Designing a minibinder against ribosome-binding factor A

A phenylalanine at the end of a β-strand marked the site studied here, on ribosome-binding factor A from Bacteroidota. Near its aromatic ring lay a methionine, several small polar side chains and a helix rich in glutamate.

Target sequence: MSTIRQQRVAKEVQKELAEFFRMNAASIVGAVMVSVTTVRISADLKIAKVYISFFPAKDKKALLEKVKEAAKYIRGEIGKKLRHQLRYIPELHFYLDDTLDEAEKIEQLLKE

Starting minibinder sequence: MSREQLRRIGRILVIMAEQAENPSDLKRLIKKMRAAAKYVEGDPDLQRFMERKLQYIERILEQQ

Folding the sequences together gives this model.
Amino acid sequence: MSTIRQQRVAKEVQKELAEFFRMNAASIVGAVMVSVTTVRISADLKIAKVYISFFPAKDKKALLEKVKEAAKYIRGEIGKKLRHQLRYIPELHFYLDDTLDEAEKIEQLLKE
Amino acid sequence: MSREQLRRIGRILVIMAEQAENPSDLKRLIKKMRAAAKYVEGDPDLQRFMERKLQYIERILEQQ
């Protein structure tokens, strides 16, 4: 169970990342909607696990790699706003949220 | 599909809709929500949950 502090940091990181991708996703991944679905903060507040979904997109693993390659840039950009609220800006570790993909896979199997 | 999977799908679609500003993407998310709603037709509590989330996303689209 995460602490209240971890939850507050996660909320602020999610907010700033969502805004960042809304404004800047085209330069990183092209004309694809990028959604930040979950942020989980480590107990020491130094690492943010960021789960993202791409929609609509086929090669989501390739898009994730582009985001990972930009991770330090993204951290620097959101840090400009977050440094007024957080003593330390967490390192960003990006993961694919496959919730909708798994649901579609199950739906396809049920139709067979 | 389990009740928990369906609740997570509804929550994820809302999060995605809140971060979408393109009406085309919002319409696609509404279509996915309606498709998911087929799996809750025998469960009144889940049906209400999914319909409330669908209505919320539709309001976001109306504000575009």
């Amino acid at each position: 169970m995460s602490t209240i502090r971890q939850q507050r940091v996660a909320k602020e990181v999610q907010k700033e990342l969502a805004e960042f991708f809304r404004m800047n996703a085209a330069s990183i991944v092209g004309a694809v909607m990028v959604s930040v679905t979950t942020v989980r903060i480590s107990a020491d507040l130094k690492i943010a696990k960021v789960y993202i979904s791409f929609f609509p997109a086929k090669d989501k693993k390739a898009l994730l790699e582009k985001v990972k390659e930009a991770a330090k840039y993204i951290r620097g950009e959101i840090g400009k706003k977050l440094r007024h609220q957080l003593r330390y800006i967490p390192e960003l570790h990006f993961y694919l949220d496959d919730t909708l993909d798994e649901a579609e896979k199950i739906e396809q199997l049920l139709k067979e | 599909m389990s009740r928990e999977q369906l609740r997570r799908i509804g929550r994820i679609l809302v999060i995605m809709a809140e971060q979408a500003e393109n009406p085309s993407d919002l319409k696609r998310l509404i279509k996915k929500m309606r498709a998911a709603a087929k799996y809750v037709e025998g469960d009144p509590d889940l049906q209400r949950f999914m319909e409330r989330k669908l209505q919320y996303i539709e309001r976001i689209l109306e504000q575009q």

All structures and binding effects described here were computed, and none has been checked by experiment.

Initially, the binder's first helix lay across target S35, T37, T99 and L100, while its second helix met target F55. Each round made two substitutions in the best design so far, so their effects could seldom be separated. Substituted positions always refer to the binder.

Round 1 changed M to Q at position 1 and R to L at position 8, a large predicted loss. M1 had touched target A103, while R8 had formed a salt bridge with target D97 and a hydrogen bond to T99. Leucine can make neither bond, which may explain why the variant could not be placed reliably.

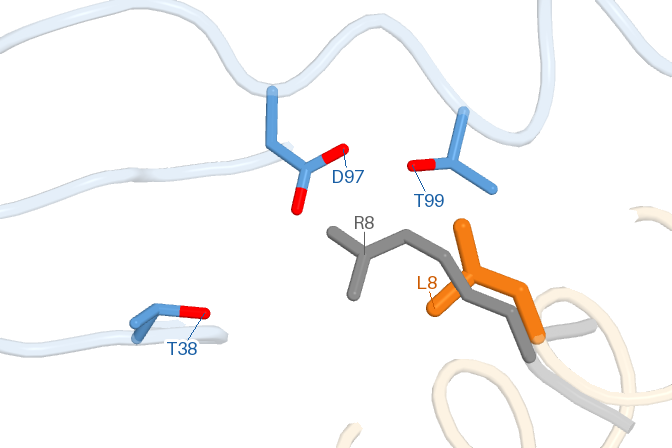
R to L at position 8 near target D97 and T99, with the old side chain gray, the new one orange and target residues blue. In every panel, a dashed line is a polar contact in that particular model; the description keeps to bonds found in a majority of the models.

Round 2, Q to Y at position 19 with D to G at position 25, was expected to reduce affinity sharply. Q19 had hydrogen-bonded to the backbone of target V36, and D25 had touched target M33. No dependable complex emerged, perhaps because tyrosine crowded the strand or glycine loosened the binder's second helix.

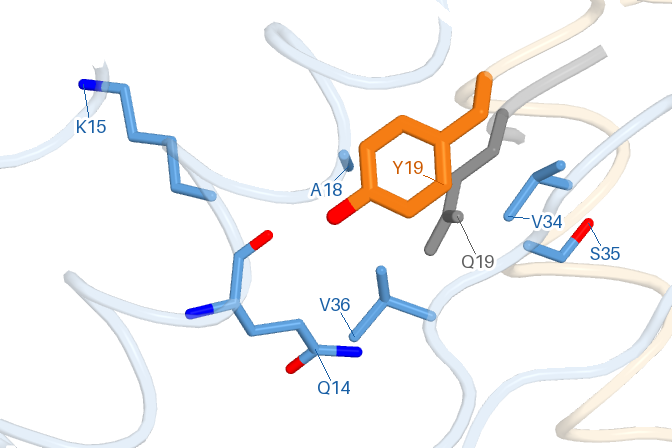
Q to Y at position 19, overlaid on the earlier pose, near target A18, S35 and V36.

In round 3, I to N at position 15 and R to W at position 28 were predicted to destabilize the complex severely. The original residues had rested on target T37 and F55, respectively. The new arrangement was uncertain, but asparagine is a poor helix former and tryptophan may have been too bulky.

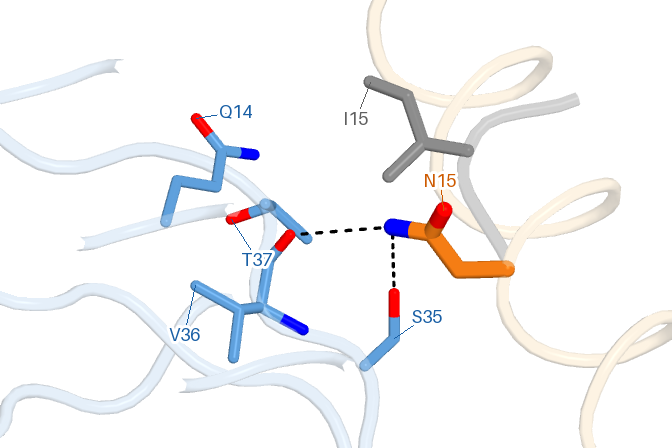
I to N at position 15 near target S35, V36 and T37.

Round 4 paired I to L at position 15 with K to E at position 32 and was predicted to be very damaging. With no reliable model, the fate of their contacts with target T37 and F55 was unknown. The leucine was conservative, whereas the glutamate may have been repelled by target E104.

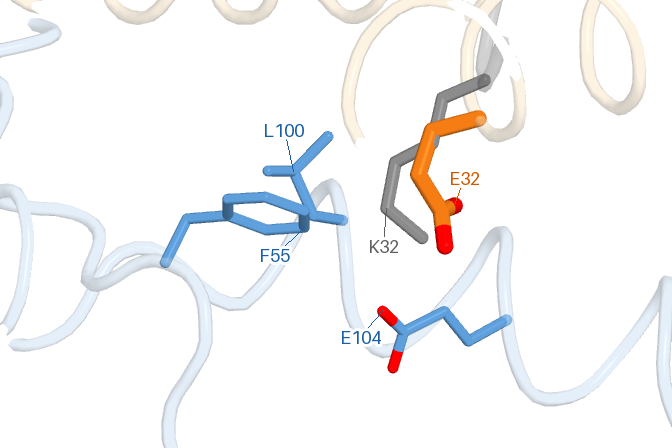
K to E at position 32 near target F55, L100 and E104.

Substituting I to Y at position 12 and E to R at position 21 gave a predicted loss in round 5, with no well-defined binding mode. I12 had fitted against target T37 and T99, where a ring might lack room. E21 had touched target R22, which a second arginine could repel.

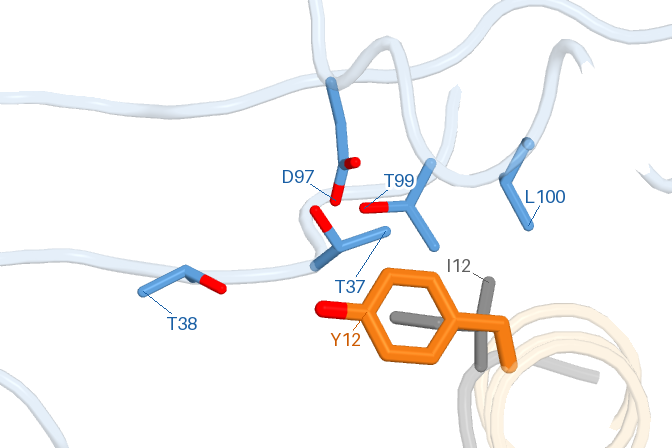
I to Y at position 12 near target T37, T99 and L100.

Round 6 tried Q to H at position 19 and D to E at position 25, and predicted affinity fell steeply. Histidine may not have reproduced the glutamine's fit against target A18, S35 and V36, although the unresolved complex left the cause open.

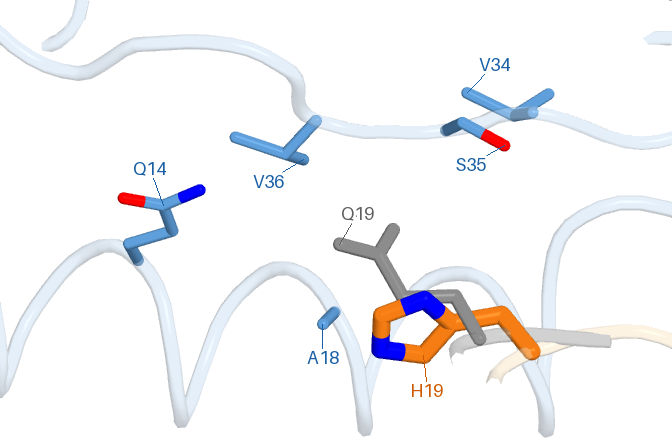
Q to H at position 19 near target A18, S35 and V36.

Round 7 introduced Q to S at position 5 and L to W at position 29, another large predicted loss. Q5 had made no lasting target contact, while L29 had leaned on target F55. The variant found no convincing placement, plausibly because tryptophan overfilled the leucine's space.

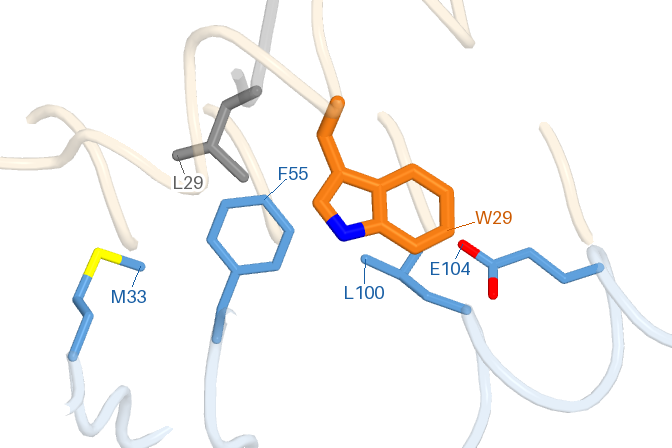
L to W at position 29, overlaid on the earlier pose, near target M33 and F55.

In round 8, R to K at position 8 with E to L at position 21 was expected to reduce affinity greatly. Lysine kept the charge but lacked the arginine's branched group for bonding to target D97 and T99, and leucine removed a negative charge beside target R22. Either could account for the poorly defined complex.

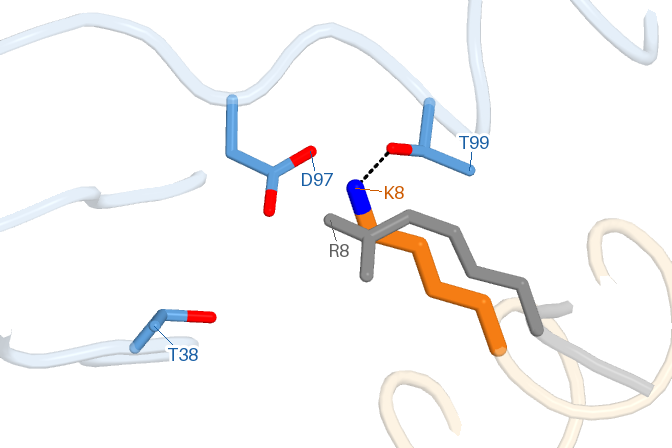
R to K at position 8 near target T38, D97 and T99.

Round 9 changed M to F at position 16 and Q to M at position 19, and was predicted to stabilize the complex. F16 kept the methionine's contacts with target S35, S53, F55 and L100 and added M33, V34 and F54. M19 gave up the backbone hydrogen bond and settled against target M33. The binder shifted, bringing its M1 and I9 to target E102 and its D25 to F55, while its E21 left R22 and its K32 left F55. Broader nonpolar packing probably outweighed those losses, and both substitutions were carried forward.

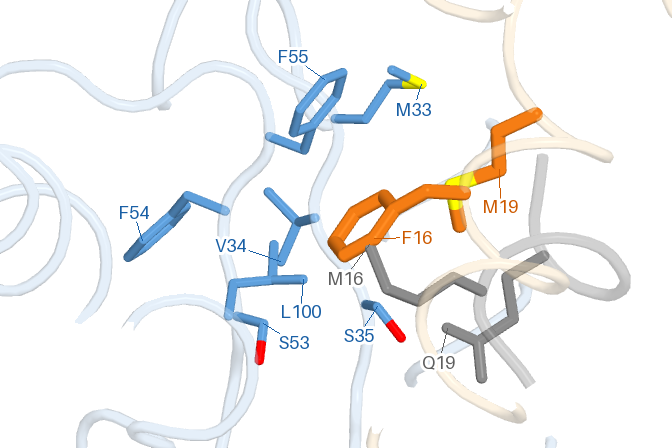
M to F at position 16 and Q to M at position 19 near target M33, S35, F55 and L100.

Round 10 made M to Y at position 1 and F to Y at position 16, which were predicted to be highly damaging. M1 had been touching target E102 and I106. The variant's orientation was uncertain, but a hydroxyl added to the closely surrounded ring at position 16 may have found neither space nor a partner.

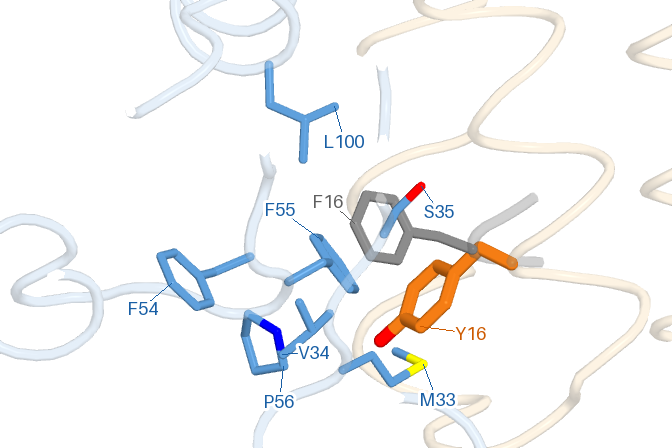
F to Y at position 16, overlaid on the earlier pose, near target M33, F54 and F55.

For round 11, I to H at position 12 and A to Y at position 20 brought a large predicted loss and no credible complex. Histidine put a polar ring where isoleucine had met target T37, T99 and L100, and tyrosine greatly enlarged a small residue beside target M33.

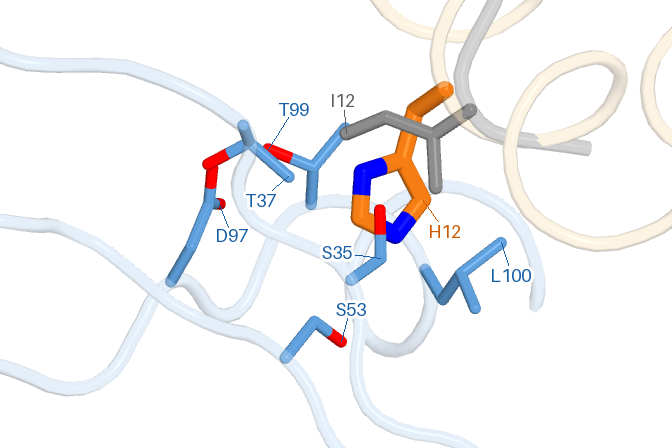
I to H at position 12 near target T37, T99 and L100.

Round 12 combined F to Q at position 16 with L to Y at position 29 and was predicted to destabilize the complex strongly. Both original residues had contacted target F55. Replacing one with an amide and enlarging the other probably spoiled that packing, though the variant could not be modeled with confidence.

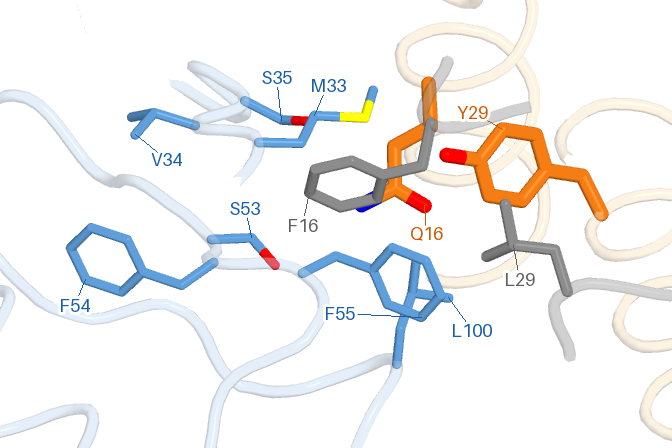
F to Q at position 16 and L to Y at position 29 near target M33, F55 and L100.

In round 13, R to K at position 8 and F to W at position 16 cut predicted affinity sharply, leaving the binding mode unclear. R8 had still hydrogen-bonded to target T99, and tryptophan may have outgrown the phenylalanine's space among target M33, F55 and L100.

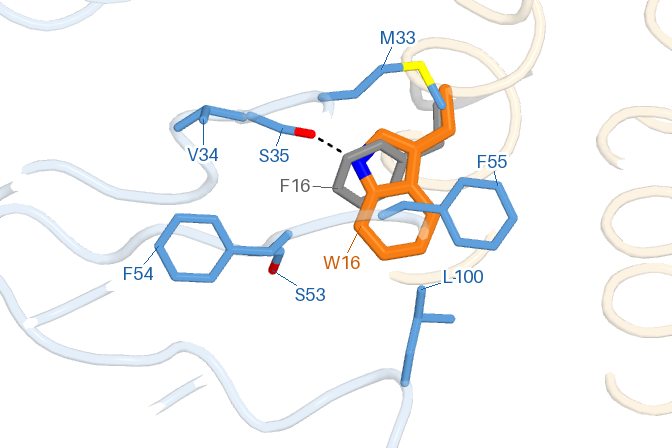
F to W at position 16 near target M33, F55 and L100.

Round 14, I to L at position 12 with R to Q at position 28, was expected to enhance affinity greatly. L12 touched the same target residues as before, T37, T99 and L100, and Q28 remained against target F55. The contacts therefore did not explain the gain, although leucine generally suits a helix better than isoleucine. Both substitutions were kept.

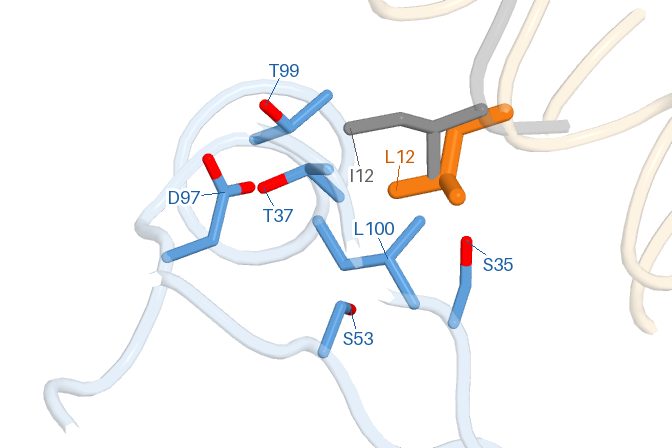
I to L at position 12 near target T37, T99 and L100.

Round 15 changed I to Y at position 15 and Q to V at position 28, which was predicted to be tolerated, with no clear benefit. Tyrosine rested on target S35, which isoleucine had only grazed, and valine maintained contact with target F55. Both positions appeared to allow some variety, but the best design so far stood.

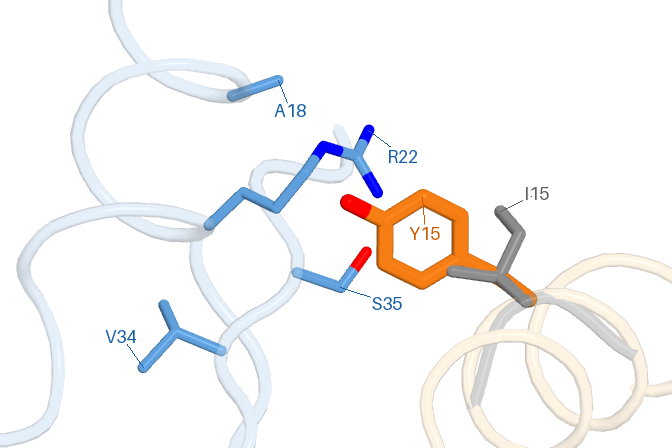
I to Y at position 15 near target A18, V34 and S35.

In round 16, F to M at position 16 and L to F at position 29 gave a large predicted loss. Moving the ring to the second helix yielded no trustworthy fit around target F55. Methionine had been workable at position 16 in the starting design, so crowding at position 29 may have contributed.

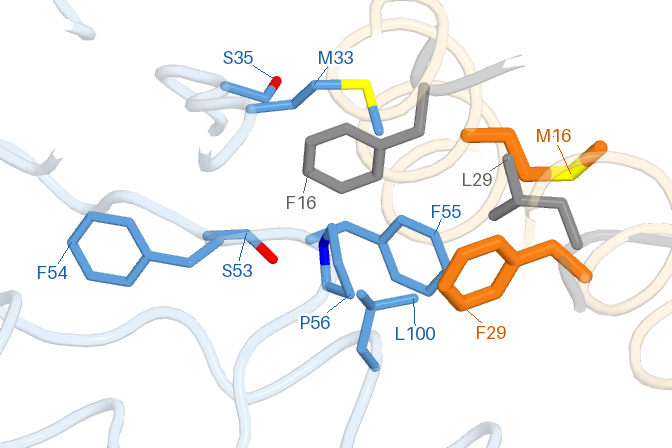
F to M at position 16 and L to F at position 29, overlaid on the earlier pose, near target M33 and F55.

Round 17 substituted A to G at position 35 and Y to I at position 39, and was predicted to be very damaging. Glycine nearly lost the alanine's contact with target E107, while isoleucine reached target A103 and L110 as well as the tyrosine's partner, I106. Other contacts rearranged, with binder F16 leaving target L100 and binder L12 leaving T99. The new packing apparently did not compensate, and glycine may also have weakened the helix.

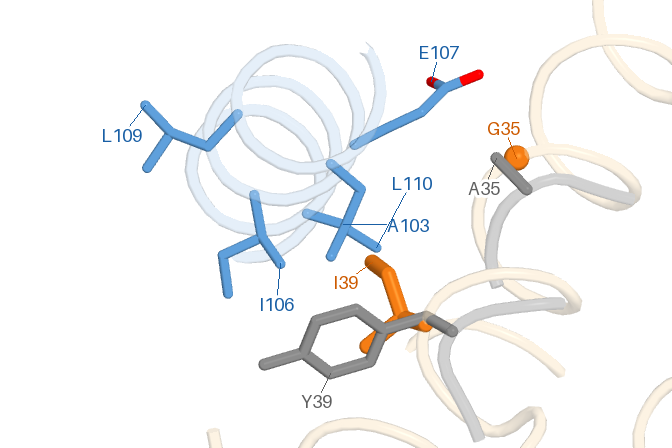
A to G at position 35 and Y to I at position 39 near target I106, E107 and L110.

With I to W at position 9 and A to I at position 35, round 18 was expected to reduce affinity substantially. Tryptophan kept target A103 but traded T99 and E102 for I106 and E107, hydrogen-bonding to the latter. Isoleucine added target L110. However, binder L12 lost target T37, F16 lost L100, and K32 lost its salt bridge to E104, suggesting that the added bulk disturbed the central fit.

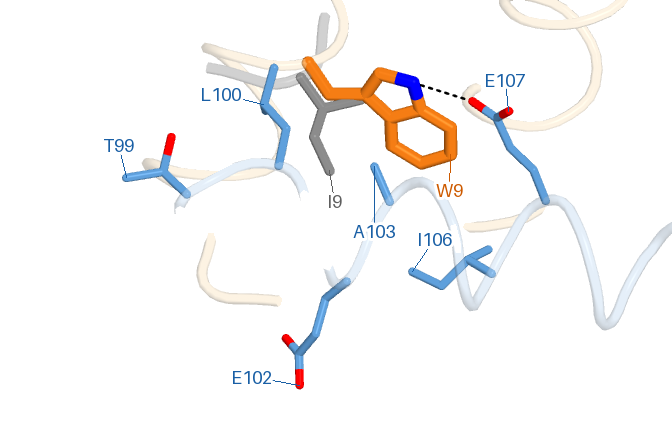
I to W at position 9 near target A103, I106 and E107.

Round 19 changed K to I at position 32 and K to R at position 38, and was predicted to be advantageous. K32 had formed salt bridges with target E104 and E107, whereas I32 lay against both residues as well as F55 and A103. R38 kept the lysine's contact with target L110. Binder I9 and L13 gained target L100, and Q28 hydrogen-bonded to E107, although M1 left I106 and I9 left E102. Nonpolar packing between the target's strand and helix seemed worth more than the salt bridges, and both substitutions were retained.

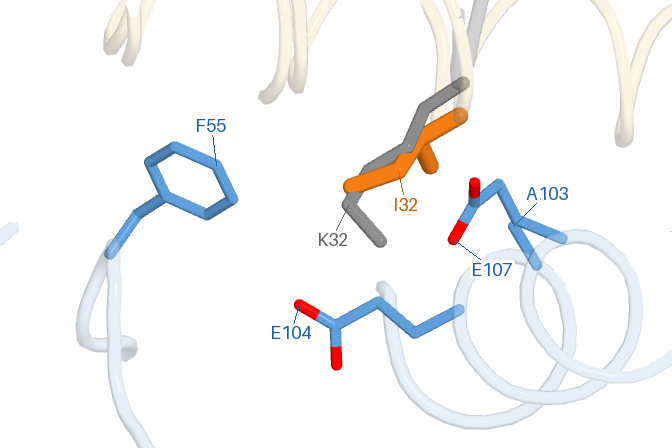
K to I at position 32 near target F55, A103, E104 and E107.

The best design overall combined the substitutions of rounds 9, 14 and 19. Its interface was modeled with confidence, and its predicted affinity was far above that of the starting design.

Final minibinder sequence: MSREQLRRIGRLLVIFAEMAENPSDLKQLIKIMRAAARYVEGDPDLQRFMERKLQYIERILEQQ

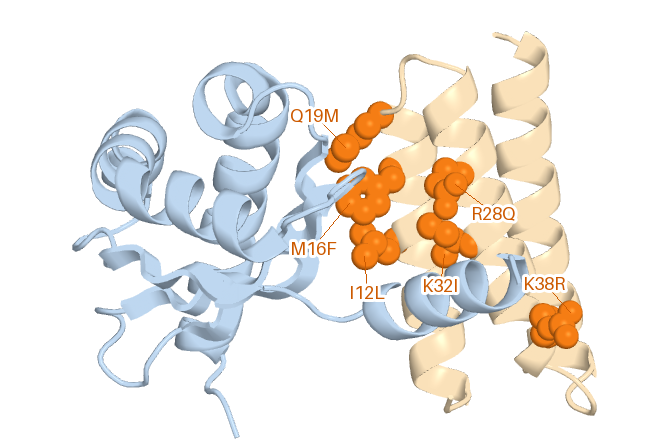
The final complex, with the target pale blue, the binder pale orange and side chains that differ from the start shown as orange spheres.

Taken as pairs of substitutions, the predictions favored closely fitting nonpolar side chains around target M33, F55 and L100. On the binder, that meant phenylalanine at position 16, methionine at 19, leucine at 12 and 29, and isoleucine at 9 and 32. Along the target's helix, they favored a small alanine at position 35, with arginine at 38 and tyrosine at 39 resting on target L110 and I106. Glutamine suited position 28, between target F55 and E107.

The predictions argued against aromatic rings at binder positions 9, 12 and 29, a larger or more polar residue at 16, glutamate at 32, glycine in the second helix, and replacing the arginine at 8. Extra contacts at the edge brought no predicted gain when the central packing on target L100 was disturbed.